Q: How does a nanobody fit a site where greasy side chains lie among acids and bases? The target is a LysR substrate-binding domain-containing protein from Enterocloster clostridioformis.

Target sequence: MSLFYCFDTVSDTYYALAKKHNLKLIPIARNRPLILLASKKNPLSRKKEIPFDSITDYKFIMYENFKIDEWLKILNFKNDNNILYVFDRGGLIDAIRQSRYVTVMMKRFTDTYSEDCVEISIVDSPFGMDAYCLHHASYTMNSREKQFIRELKELFAENPAQRPI

Starting nanobody: EVQVVESGGGLVQPGGSLRLSCAASGFPFPFSEYIVGWYRQAPGNQHERVAIIIPNGKTYYPDSVKGRFTISRDNAKNTGYLQMNSLKSEDTAVYYCAAAHVGKGTSWYWGQGTQVTVSS

The two are predicted to dock like this:
């Protein structure tokens, strides 16, 4: 099983795709705010917030995967001239912490994704992000795995976040 | 290979103390960026949260252990700890360490468990 994140505008599409591919999506958190992730060394780290309409003005690092076209459309990129692609799923945050490039992430229950990074609030976003647990439909979670999913839900509930307007 | 290994379990009298350790190895990211949790299971019971520490240092405990148990971590040693004080017979269980880097989409890693027995 794994964690899966998407914009809340396309959650129904992913439920349909999961059903088609014999996968199950279990909701963990819904309607979480967007943040811009930046290095503490980036001058942007001094800002507390930026408007959603301005995010395309920055140079981005994005993970190139099957969702990249969706991300470009939803975030209103007209082209990818300011985008550097990475192909290592585990390396995205490490690339951000070592550069002046930024990325969009879901706000989680911790203050930052990395000790060398800051989260900058994205305000006036018309949507948020959802988190799911993803597993094959024939997979039966054991009691330990079920407890872990419950703990993730509780951590998000114990750290509420409202989308800033 | 990513592993977490518990140690420090044993037999202790009611009112006594134990310190459990959770040694992490093979983690692809700095240990400080992981959630570390302790869970327990007594015979006939479901797994129960005992303590969680997240990267910003915030901790979470159920009422059953709050004030008696303290989770901590030493990031330089890649080790989490559970200090258990004022132990009661109902604390008798197998204690499991778990760790996850939720921001990087990795699964949680579970240890094999260490037995804690509180008995006269």
């Amino acid at each position: 099983m794994s964690l899966f994140y998407c914009f809340d505008t396309v959650s129904d599409t992913y439920y349909a795709l999961a059903k088609k591919h014999n996968l199950k999506l279990i909701p963990i958190a819904r309607n979480r705010p967007l943040i811009l992730l930046a290095s503490k060394k980036n001058p942007l780290s001094r800002k507390k917030e930026i408007p959603f309409d301005s995010i395309t003005d920055y140079k981005f690092i994005m993970y190139e995967n099957f969702k990249i076209d969706e991300w470009l459309k939803i975030l209103n990129f007209k082209n990818d001239n300011n985008i550097l692609y990475v192909f290592d799923r585990g390396g995205l945050i490490d690339a951000i912490r070592q550069s002046r490039y930024v990325t969009v992430m879901m706000k989680r229950f911790t203050d930052t994704y990395s000790e060398d990074c800051v989260e900058i609030s994205i305000v006036d976003s018309p949507f948020g992000m959802d988190a799911y647990c993803l597993h094959h439909a024939s997979y039966t979670m054991n009691s330990r795995e079920k407890q872990f999913i419950r703990e993730l839900k509780e951590l998000f509930a114990e750290n509420p976040a409202q989308r800033p307007i | 290979e990513v592993q977490v290994v518990e140690s420090g379990g044993g037999l202790v009298q009611p009112g006594g103390s134990l310190r459990l350790s959770c040694a992490a190895s093979g983690f692809p990211f700095p240990f400080s960026e992981y959630i570390v949790g302790w869970y327990r299971q007594a015979p006939g019971n479901q797994h129960e949260r005992v303590a969680i520490i997240i990267p910003n240092g915030k901790t979470y405990y159920p009422d059953s252990v709050k004030g008696r148990f303290t989770i901590s971590r030493d990031n330089a040693k890649n080790t989490g700890y559970l200090q258990m004080n004022s132990l009661k017979s109902e604390d008798t269980a197998v204690y499991y360490c778990a760790a996850a880097h939720v921001g990087k989409g990795t699964s949680w890693y579970w240890g094999q468990g260490t037995q804690v027995t509180v008995s006269s």

A: It has to cover nonpolar surface while leaving charged groups with partners or water. Every structure and effect on binding here is computed, not measured. Numbering is sequential along each chain, and all edits are in the binder.

Q: What does valine 102 to phenylalanine do?

A: Computed binding goes down sharply. In the CDR3 loop, Val102 rests against target Arg108 and Phe109, and its backbone hydrogen-bonds to target Tyr5. The variant has no reliable placement, perhaps because the ring needs too much room.

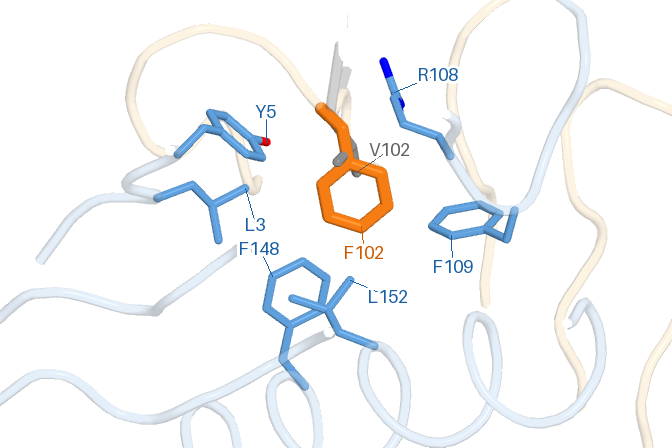
Valine 102 to phenylalanine, with the old side chain gray, the new one orange, and target residues, including Tyr5, Arg108 and Phe109, blue. In every panel, a dashed line is a polar contact in that particular model; the text counts only contacts that most of the models share.

Q: And isoleucine 54 to glycine, in CDR2?

A: Computed binding drops steeply. Ile54 lies against target Phe109, and glycine presumably gives up that nonpolar contact. Where the variant sits is uncertain.

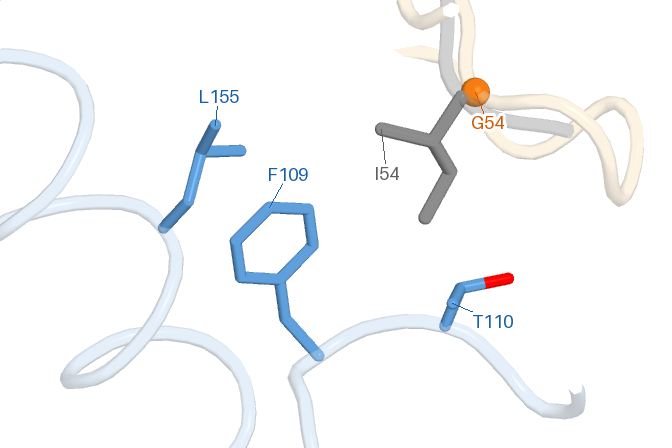
Isoleucine 54 to glycine, overlaid on the earlier pose, near target Phe109, Thr110 and Leu155.

Q: Isoleucine 35 to glycine, with tyrosine 60 to histidine?

A: Computed binding goes far down. Ile35 in CDR1 touches target Phe109, while Tyr60 in CDR2 meets target Leu155 and Glu158 and hydrogen-bonds to Asn159. No dependable complex emerges, and either edit could be responsible.

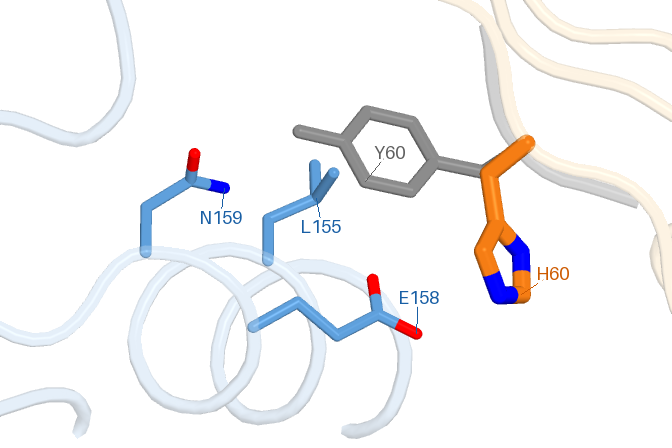
Tyrosine 60 to histidine, overlaid on the earlier pose, near target Leu155, Glu158 and Asn159.

Q: What about serine 32 to glutamate and lysine 58 to tyrosine?

A: The pair sends computed binding down heavily. Binder Ser32 hydrogen-bonds to target Glu115, and binder Lys58 to target Asn159. The new contacts are unclear, though facing one glutamate with another could contribute.

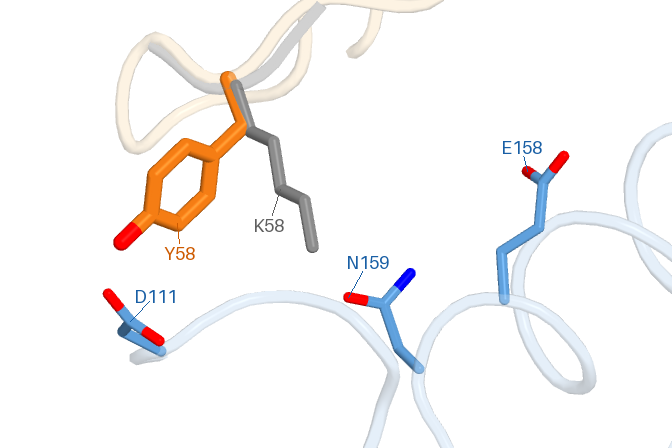
Lysine 58 to tyrosine, overlaid on the earlier pose, near target Asp111, Glu158 and Asn159.

Q: Alanine 100 to valine, plus valine 102 to tryptophan?

A: Computed binding falls a long way. Binder Ala100 only grazes target Phe148, and Val102 already meets the target. Enlarging both may crowd CDR3, but the variant cannot be placed reliably.

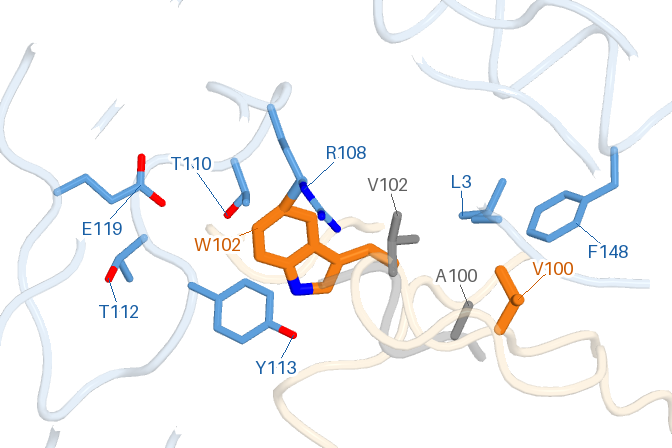
Alanine 100 to valine and valine 102 to tryptophan, near target Arg108, Thr110 and Phe148.

Q: How does isoleucine 52 to histidine fare?

A: Computed binding goes down. Ile52 in CDR2 leans on target Glu151, possibly on its carbon stem, which a polar ring might suit less well. Histidine's own contacts are unresolved.

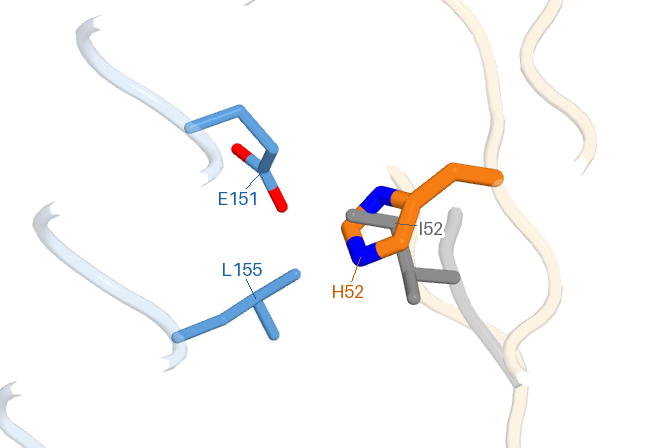
Isoleucine 52 to histidine, near target Glu151 and Leu155.

Q: Tyrosine 60 to histidine, now with serine 107 to threonine?

A: Computed binding goes down sharply, with no trustworthy arrangement. Binder Ser107 has no lasting target contact, so suspicion falls on losing Tyr60's packing and hydrogen bond, although that edit is never made alone.

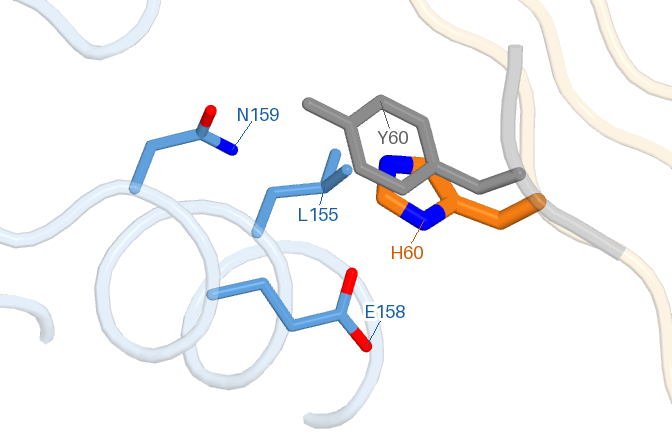
Tyrosine 60 to histidine, beside target Leu155, Glu158 and Asn159.

Q: Proline 30 to alanine, with isoleucine 54 to tyrosine?

A: There is a large fall in computed binding. Binder Pro30 only brushes target Arg97. Tyrosine may be too bulky where binder Ile54 meets target Phe109, or losing proline may loosen CDR1; the uncertain structure cannot say.

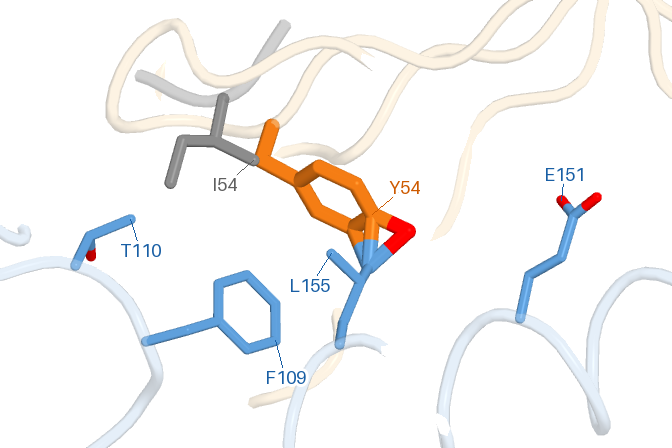
Isoleucine 54 to tyrosine, near target Phe109, Thr110, Glu151 and Leu155.

Q: Glycine 103 to isoleucine?

A: Computed binding goes far down. Gly103 in CDR3 skims target Arg108 and Tyr113. The variant has no convincing fit, perhaps because isoleucine branches right beside the backbone.

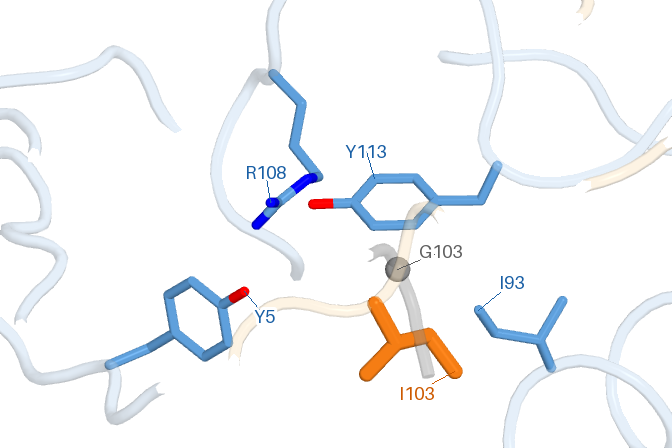
Glycine 103 to isoleucine, overlaid on the earlier pose, near target Ile93, Arg108 and Tyr113.

Q: Asparagine 56 to aspartate, with threonine 106 to serine?

A: Computed binding goes up, and this replaces the start as the best design so far. Binder Asn56 rests against target Asp111; Asp56 makes a backbone hydrogen bond to target Thr110, despite Asp111's like charge nearby. Binder Ser106 grazes target Leu3 and Arg89, whereas threonine has no steady partner.

Elsewhere some packing is lost, but binder Tyr39 gains a hydrogen bond to target Glu151, and binder Val102 and Gly103 gain backbone bonds to target Arg108. The benefit may reflect this resettling, and neither edit can claim it alone.

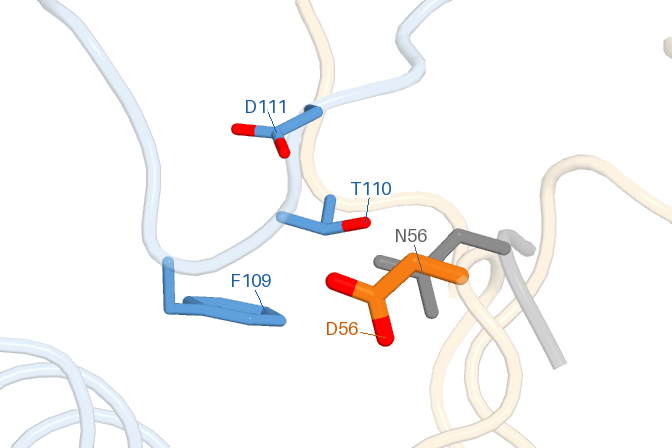
Asparagine 56 to aspartate, near target Phe109, Thr110 and Asp111.

Q: From there, proline 30 to tryptophan and lysine 104 to isoleucine?

A: Computed binding drops steeply. In the best design so far, Pro30 touches target Glu115 and Lys104 touches target Arg89. Added bulk or lost charge could matter, but the new contacts are too uncertain to tell.

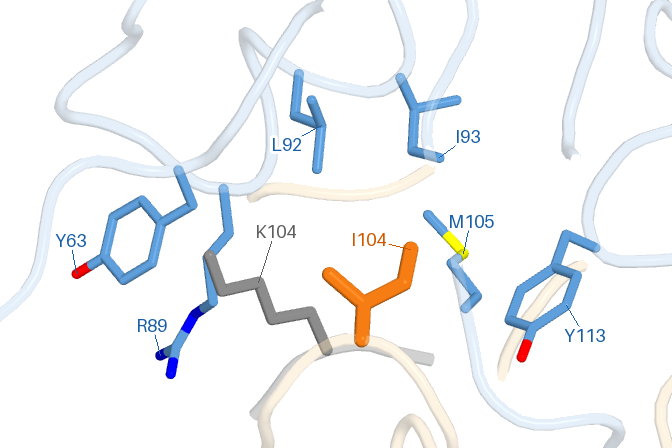
Lysine 104 to isoleucine, near target Arg89, Leu92 and Ile93.

Q: Glycine 103 to tyrosine, with tryptophan 108 to tyrosine?

A: Computed binding goes up greatly, and both edits carry forward. Binder Tyr103 trades glycine's backbone hydrogen bond for packing against target Met105, Arg108 and Tyr113. Binder Tyr108 keeps tryptophan's contact with target Phe148 but not Glu151. Binder Lys58 also gains a salt bridge to target Asp111, while binder Val102 loses its backbone bond.

A flat ring at 103 plausibly fills space that branched isoleucine cannot use, though the two edits are not separated.

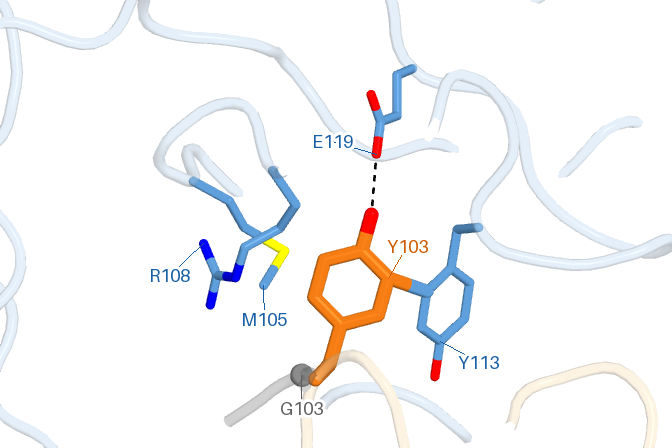
Glycine 103 to tyrosine, near target Met105, Arg108, Tyr113 and Glu119.

Q: Tyrosine 60 to phenylalanine, with tyrosine 103 to glycine?

A: Computed binding goes down heavily, leaving the placement unclear. The binder loses both the ring at 103 and the hydroxyl that probably bonds to target Asn159; their separate costs are unknown.

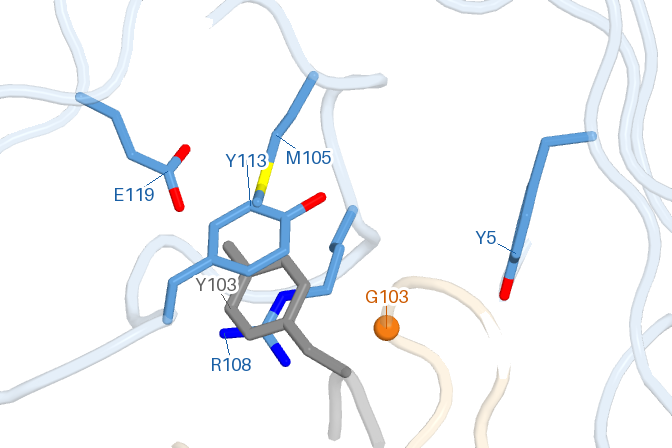
Tyrosine 103 to glycine, near target Met105, Arg108 and Tyr113.

Q: Valine 102 to tryptophan on its own?

A: Computed binding falls sharply. Binder Val102 sits against target Phe109, and the variant finds no clear seat. Together with the phenylalanine result, this suggests limited room.

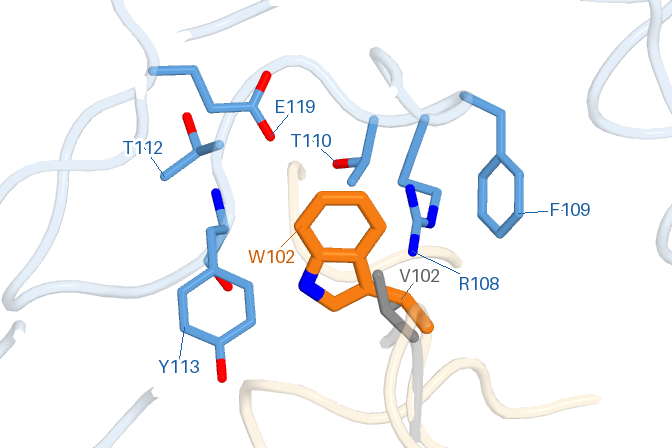
Valine 102 to tryptophan, overlaid on the earlier pose, near target Arg108, Phe109 and Thr110.

Q: Isoleucine 54 to threonine and aspartate 56 to threonine?

A: Computed binding goes far down. Binder Ile54 contacts target Phe109, Thr110 and Leu155, while binder Asp56 hydrogen-bonds to target Thr110 and the backbone of Asp111. The threonines may disturb either set of contacts, but no reliable structure shows which.

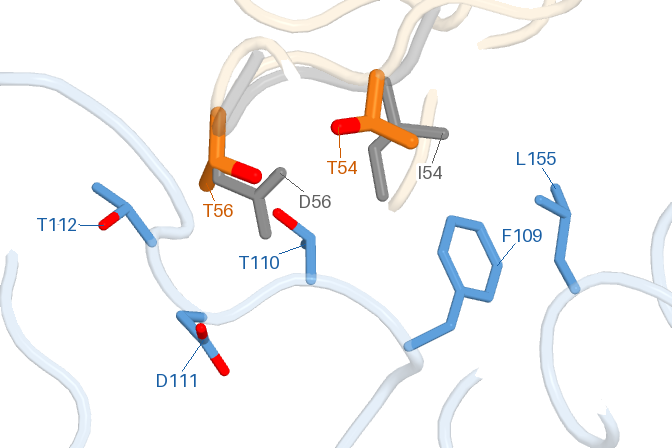
Isoleucine 54 and aspartate 56 to threonine, overlaid on the earlier pose, near target Phe109, Thr110 and Asp111.

Q: Phenylalanine 29 to aspartate?

A: Computed binding goes up, and the edit stays. Phe29 in CDR1 has no steady partner by this stage. Asp29 forms a salt bridge with target Arg97, apparently outweighing the like charge of nearby target Asp94, which now pairs with binder Lys104. Binder Tyr103 also reaches target Leu37, and binder Val102 shifts from target Phe109 to Thr110, where binder Asp56 loses packing.

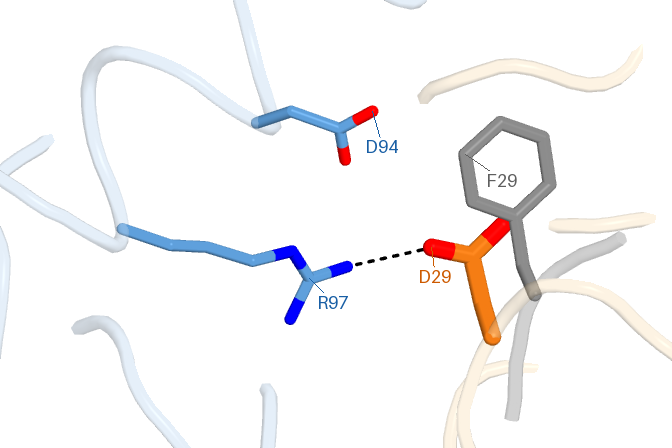
Phenylalanine 29 to aspartate, near target Asp94 and Arg97.

Q: Which design is best overall?

A: The one carrying Asp29, Asp56, Tyr103, Ser106 and Tyr108. Its computed binding is far above the start's, and its interface is confidently predicted.

Final sequence: EVQVVESGGGLVQPGGSLRLSCAASGFPDPFSEYIVGWYRQAPGNQHERVAIIIPDGKTYYPDSVKGRFTISRDNAKNTGYLQMNSLKSEDTAVYYCAAAHVYKGSSYYWGQGTQVTVSS

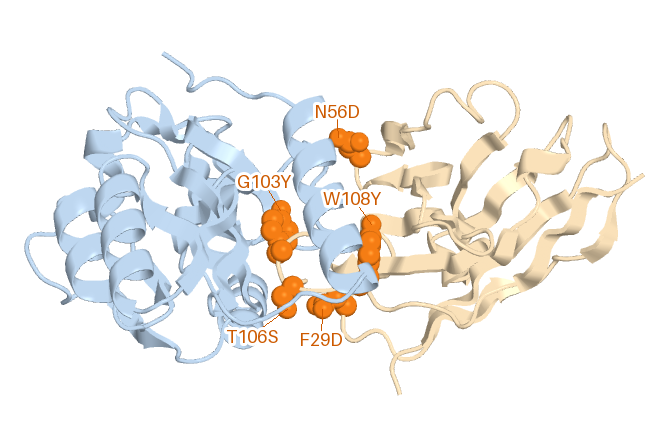
The final complex, with the target pale blue, the binder pale orange and side chains differing from the start as orange spheres.

Q: What does this target want from a binder?

A: The predictions favor a nonpolar core: binder Ile35 and Ile54 against target Phe109 and Leu155, isoleucine at 52, and compact valine at 102. They favor binder Tyr60 and Tyr103, which combine ring packing with hydrogen bonds to target Asn159 and Glu119 respectively, and an aromatic at 108 against target Phe148.

Around that core they favor polar partners: binder Asp29 with target Arg97, binder Lys104 with target Asp94, binder Asp56 with target Thr110, and binder Arg49 with target Glu151, Glu154 and Glu158. Several of these preferences rest on contacts or paired edits alone. The clearest things to avoid are large rings at binder position 102, glycine at 54, isoleucine at 103 and, less severely, histidine at 52.